Fitting a minibinder to a DNA repair methyltransferase

A tyrosine stands out from a helix of the methylated-DNA--[protein]-cysteine S-methyltransferase of Acidobacteriota, offering a ring to lie against and a hydroxyl for hydrogen bonding. Around it sits the starting design, a helical minibinder of 82 residues. All structures and outcomes here come from computational prediction, and real binding may differ.

Target sequence: MAQIPWNQRVWRLVNRIPEGRVASYGQIARLLGEPRKARHVGYALAATPPGLIIPWQRVVNGQGRISFPEHSEKYRRQRGKLEDEGVEFSESGRINLRLFGWQPEG

Starting binder: SILDAFNDFLENGGPPTDEMRRAMARMMREYLRRISGSSSSESDEEEDEAAIASMSDEELRGMLRSIAEFFEDPAVLARLAQ

A model of the two together, with the target as the first chain:
Amino acid sequence: MAQIPWNQRVWRLVNRIPEGRVASYGQIARLLGEPRKARHVGYALAATPPGLIIPWQRVVNGQGRISFPEHSEKYRRQRGKLEDEGVEFSESGRINLRLFGWQPEG
Amino acid sequence: SILDAFNDFLENGGPPTDEMRRAMARMMREYLRRISGSSSSESDEEEDEAAIASMSDEELRGMLRSIAEFFEDPAVLARLAQ
């Protein structure tokens, strides 16, 4: 039986993150049964086909930070999208994962 | 040149060459290093190459766009493609 490719499994799971919530790369990898593949979640998001719309902005690192450099356009775009969704950042640029973290079972 | 191959792929959508795939593997490793801060090992390298080798042409197009958006300087892309 053919297995759904890794990138597609990542994209499908990311689509389930609710507006106003975030998940870490490590959390996504764990939910897919591959806790050591957080880096490959990053690969999958980077490899999203140009015509596929997913809420990539809702994925952050395990410290609740956007992974892109703060001076980059990608950082500003991700932060702006998350703020529009009601996600709050501390003065240091961290998101409180206890408040805004995705809890898919509850 | 490898830069010409990247530009042709981004503009025309043809399948990537083997040289371009190898260059993408190097650039993707640098991309992840800069965004995640993680170091690599021999087993990480094999896993990374396998992940890239399994990608469709559309996934590779997405990856190149992500790399280009991250690196603002075409000279950086040229250096990574050596």

The tyrosine is the target's Y43, which shares its helix with R39, H40, G42, A46 and A47. The binder approaches with its second, third and fourth helices. Each round tests one or two binder mutations on the running best.

Round 1 tries E59K with R65Q, and the verdict is a large predicted loss. In the fourth helix, E59 hydrogen bonds to the target's N7 and rests against W11, while R65 leans on the target's P50. The variant has no reliable placement on the target. Reversing the charge at 59 is a plausible cause, but the two mutations cannot be separated.

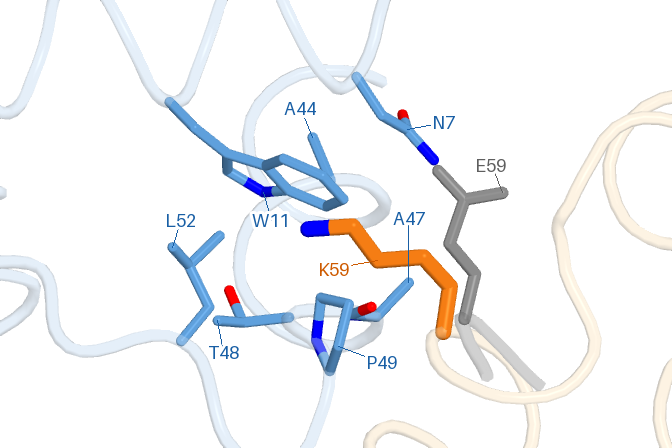
E59K near the target's N7 and W11, with the variant overlaid on the earlier pose, the old side chain gray, the new one orange and target residues blue. These views use one predicted model apiece and draw its polar contacts as dashes; the discussion ignores those that don't recur across predictions.

Engineered into the second helix in round 2, L32M and S36E tighten predicted binding. Methionine covers the same target residues as leucine, R39, G42 and Y43, and its flexible chain may fit them more closely. Where S36 had no stable partner, the longer glutamate reaches the target's Y25. The binder's I35 also meets Y25, while its R65 slips from P50. Both mutations carry forward, sharing the credit.

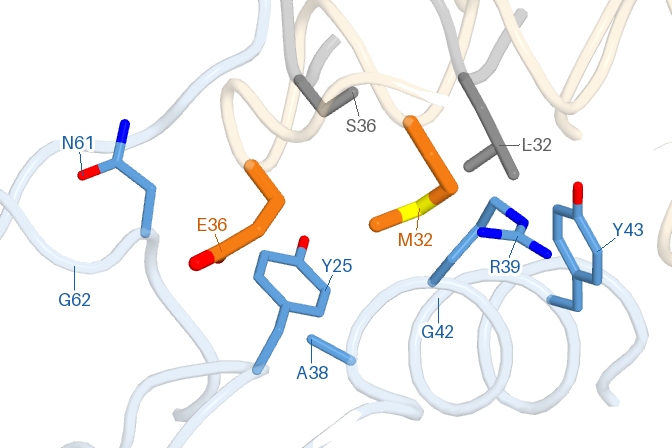
L32M and S36E beside the target's Y25, R39, G42 and Y43.

Relative to the new running best, round 3's variant with R34K and D44A is predicted to bind worse. Neither side chain at 34 holds on to the target. D44, in the third helix, forms a salt bridge with the target's R39, which alanine only grazes. Losing that charge pair is the likelier explanation.

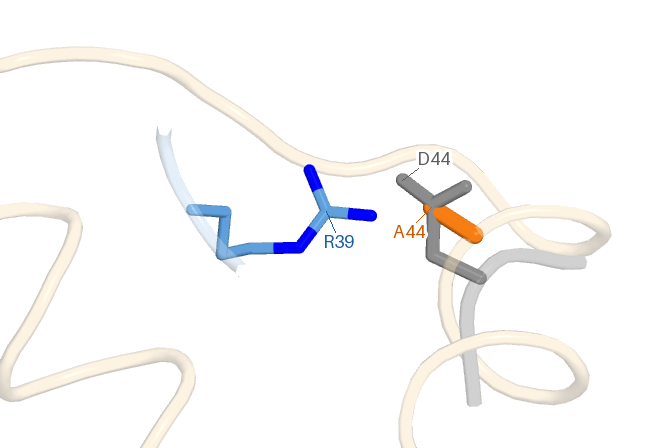
D44A opposite the target's R39.

In round 4's I35Y variant, predicted recognition of the target is intact. Isoleucine touches the target's Y25 and S67 and makes a backbone hydrogen bond to S67. Tyrosine keeps touching S67 but gives up Y25 and the bond, reaching the target's P69 instead. The exchange appears even, and I35 stays.

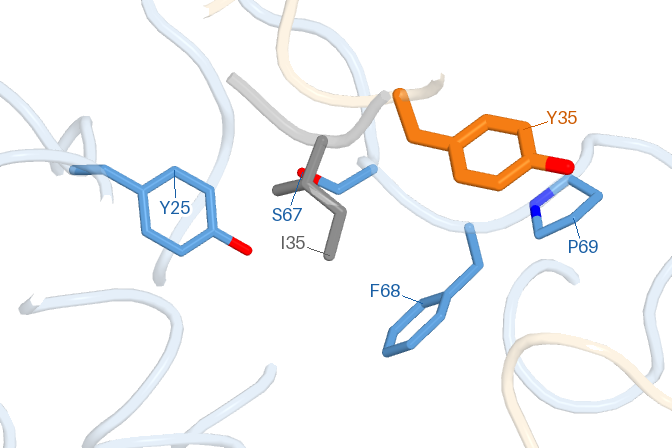
I35Y among the target's Y25, S67, F68 and P69.

Round 5 combines E36R with R65I, and the computed verdict is neutral. Residue 36 turns from the target's Y25 to A38 and R39, while isoleucine firms up a faint contact with the target's P50. Either negative charge at 36 is dispensable or the mutations offset each other. Neither is kept.

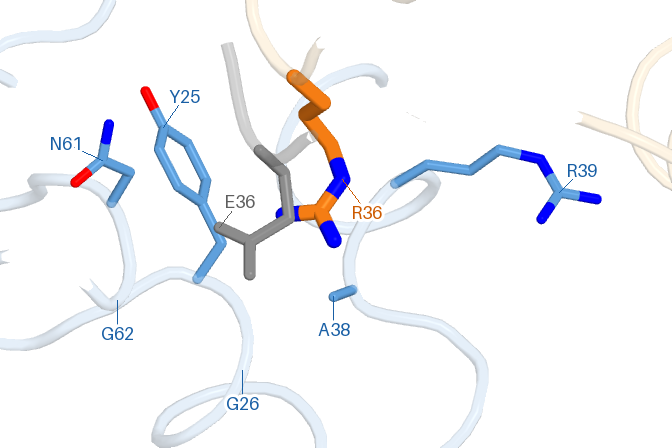
E36R near the target's Y25, A38 and R39.

Introduced in round 6, R29N loosens predicted binding. The second-helix arginine merely brushes the target's Y43, whereas asparagine hydrogen bonds to R39. However, the binder's I35 and E36 leave Y25, and its D44 no longer lies against R39. Similar shifts need not be costly, so the contacts leave this loss unexplained.

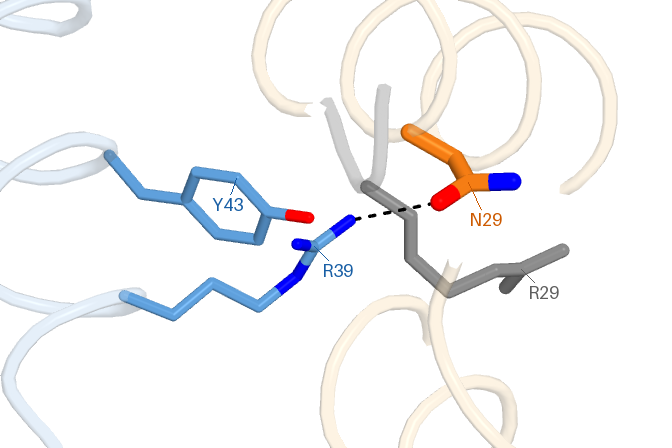
R29N beside the target's R39 and Y43.

Against the running best, round 7's variant with E59M and M63I is expected to bind far worse, and no dependable pose emerges. Methionine cannot reproduce glutamate's hydrogen bond to the target's N7. M63, also in the fourth helix, lies on the target's Y43 and A47, with a backbone-to-backbone hydrogen bond to A46. Isoleucine branches close to the backbone and might crowd that approach, though either mutation could be responsible.

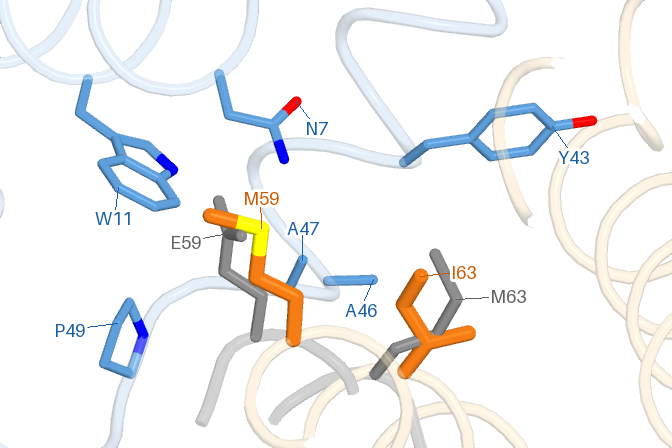
E59M and M63I facing the target's N7, W11, Y43, A46 and A47.

In the E58V and M63N variant of round 8, predicted recognition is far poorer, and the binder's position becomes uncertain. E58 ordinarily rests on the target's P49. Valine is shorter and less suited to a helix, while asparagine puts a polar amide where M63 covered a largely nonpolar patch. Both may contribute.

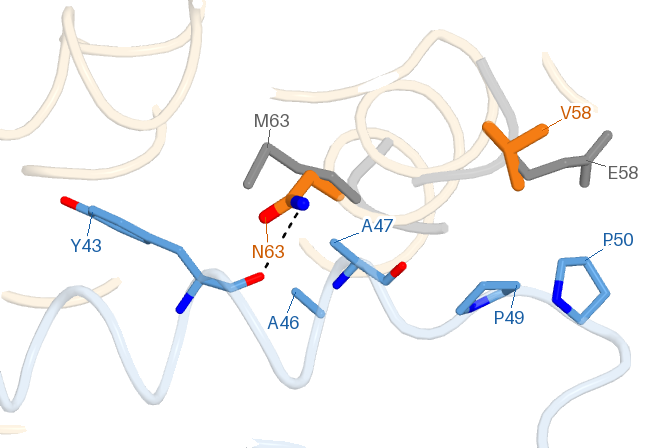
E58V and M63N by the target's Y43, A46, A47 and P49.

Round 9 tests M28R, and the verdict is a predicted loss. From the second helix, methionine touches the target's Y43 and A46; arginine retains only Y43. The binder's I35 and E36 also shift away from Y25. A long, charged side chain seems ill suited to this nonpolar spot.

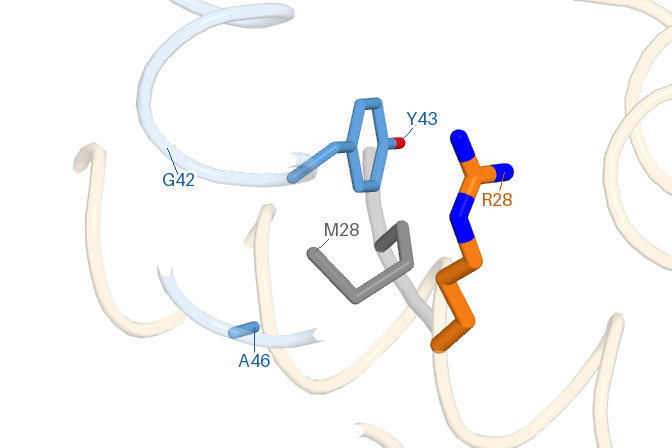
M28R over the target's G42, Y43 and A46.

Built in for round 10, D48W and E69W greatly weaken predicted binding. The third helix's D48 forms a salt bridge with the target's R39 and hydrogen bonds to H40 and Y43, while the fourth helix's E69 pairs with the target's K74. The variant finds no convincing pose. Tryptophan's bulk, the lost charges or both could be responsible.

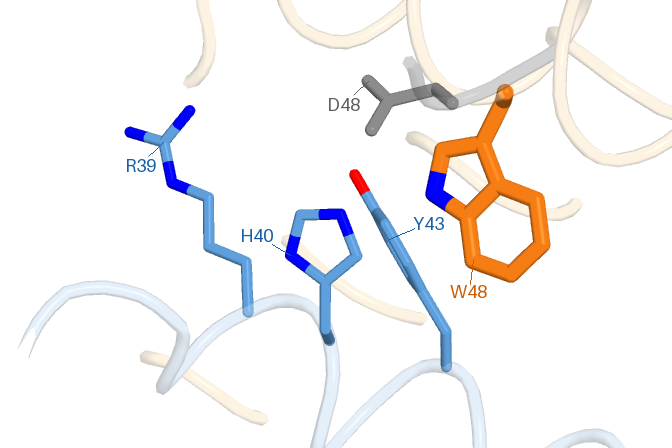
D48W against the target's R39, H40 and Y43.

Compared with the running best, round 11's variant with D44W and E59R is predicted to bind far worse, leaving no trustworthy pose to inspect. Tryptophan removes a negative partner for the target's R39, and arginine brings positive charge to the site by N7 and W11. The result echoes rounds 1 and 3 without isolating either position.

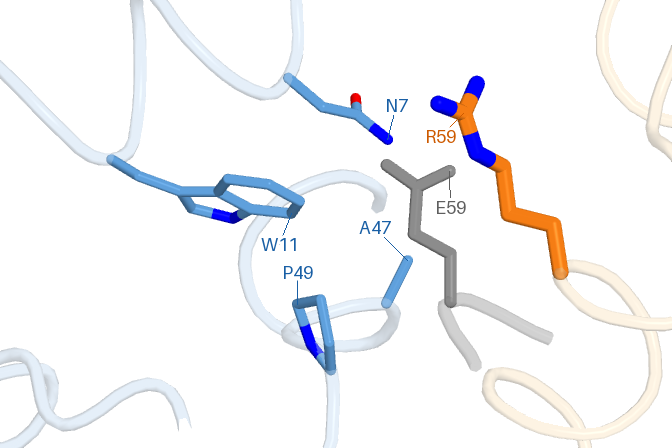
E59R near the target's N7 and W11.

With E58D and E59D in round 12, computed recognition is far poorer. Each side chain keeps its charge but shortens by one carbon. D58 loses the target's P49, and D59 still bonds to N7 but no longer covers W11. The binder's M55 and M63 also lose contact with A47 and Y43, respectively. Charge alone seems insufficient: reach probably matters, as may aspartate's weaker preference for helices.

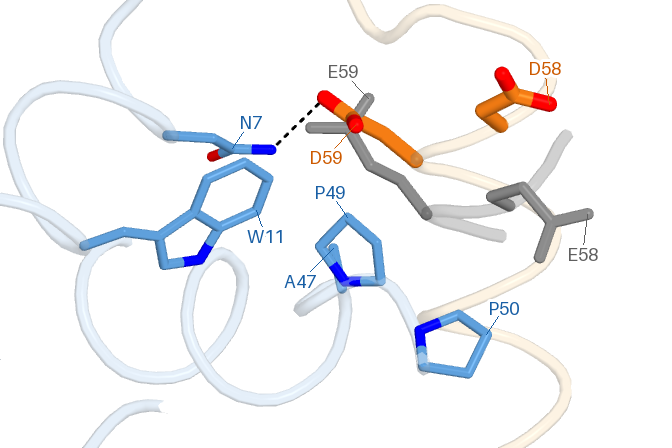
E58D and E59D opposite the target's N7, W11 and P49.

Round 13 makes D48G, and the predicted verdict is neutral. Glycine gives up aspartate's links to the target's R39, H40 and Y43, while the binder's E47 moves against H40, perhaps compensating. D48 stays, but its rich network appears dispensable. This suggests that round 10 suffered from bulk or from the change at 69.

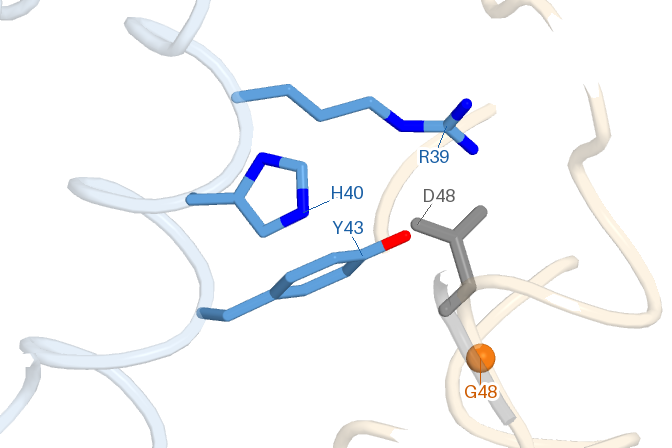
D48G beside the target's R39, H40 and Y43.

Placed in the fourth helix in round 14, G62S tightens predicted binding. Glycine only skims the target's A46, A47, T48 and P50. Serine settles against A47 and hydrogen bonds to the backbone of T48, apparently filling a small gap with a well-placed polar group. The gain comes even though the binder's M63 leaves Y43 and its E69 loses the salt bridge to K74. G62S joins the running best.

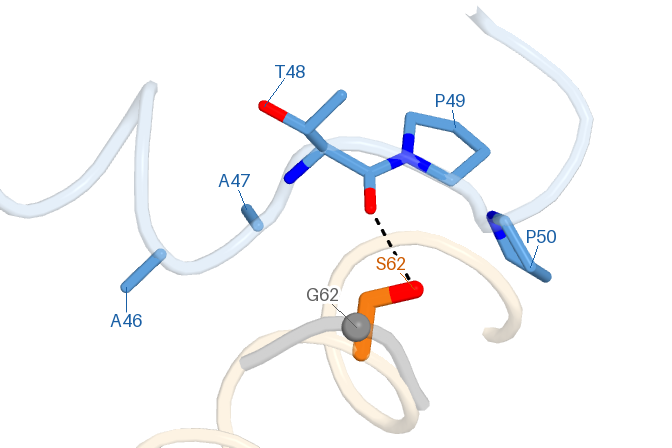
G62S next to the target's A46, A47, T48 and P50.

Relative to that design, round 15's variant with M28A and M63L is predicted to bind better. Alanine still touches the target's Y43, so length seems unnecessary at 28. Leucine preserves methionine's contacts with the target's A46 and A47, including the backbone hydrogen bond. Both new residues suit helices, and leucine is nonpolar without isoleucine's early branch, but the unchanged contacts do not explain the gain. Both are kept.

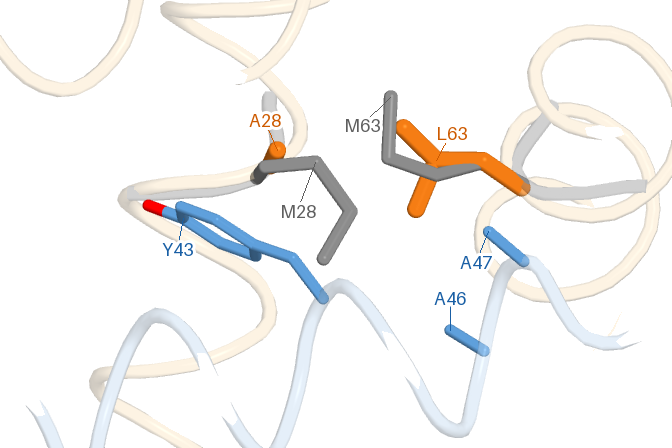
M28A and M63L against the target's Y43, A46 and A47.

In round 16's I35M and S43T variant, predicted recognition is intact. Methionine keeps the target's S67 and F68, including the backbone bond to S67, but loses Y25. In the binder's third helix, S43 has no lasting partner, and threonine just reaches the target's R39. Neither mutation is adopted.

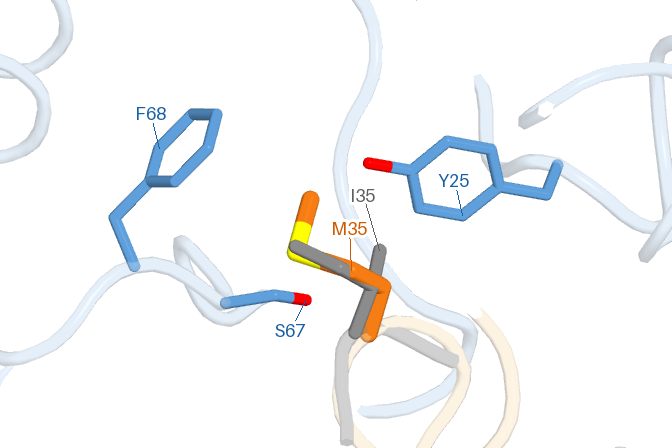
I35M near the target's Y25, S67 and F68.

The best design overall comes from round 15 and carries M28A, L32M, S36E, G62S and M63L. Its interface is modelled with confidence, and it is predicted to bind far better than the starting design.

Final binder: SILDAFNDFLENGGPPTDEMRRAMARMAREYMRRIEGSSSSESDEEEDEAAIASMSDEELRSLLRSIAEFFEDPAVLARLAQ

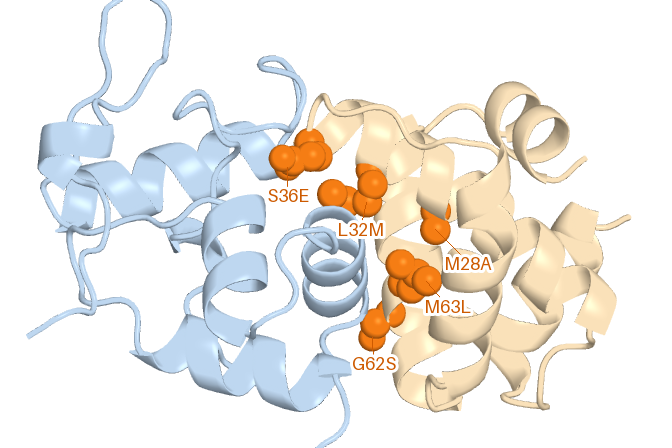
The final complex, with the target pale blue, the binder pale orange and side chains that differ from the start as orange spheres.

The predictions favor nonpolar cover for the target's central helix: alanine at binder position 28 and methionine at 32 against Y43, and leucine at 63 against A46 and A47. Beside these, they favor a small hydrogen-bonding side chain, serine at 62, for the backbone of T48. The binder's S66 bonds to the backbone of A46 and its F70 covers the target's F68 and P69, though neither is varied.

At the edges, the predictions favor keeping the binder's D44 opposite R39 and its glutamates at 58 and 59, which reach P49, N7 and W11. Every variant that alters E59 fares far worse, although each carries a second mutation. Binder position 35 accepts several large, uncharged side chains, and 36 and 48 show some latitude. The substitutions to avoid are arginine at 28 and asparagine at 29 and, on evidence from pairs only, shorter or nonacidic residues at 58 and 59, isoleucine or asparagine at 63, and tryptophan at the acidic positions 44, 48 and 69.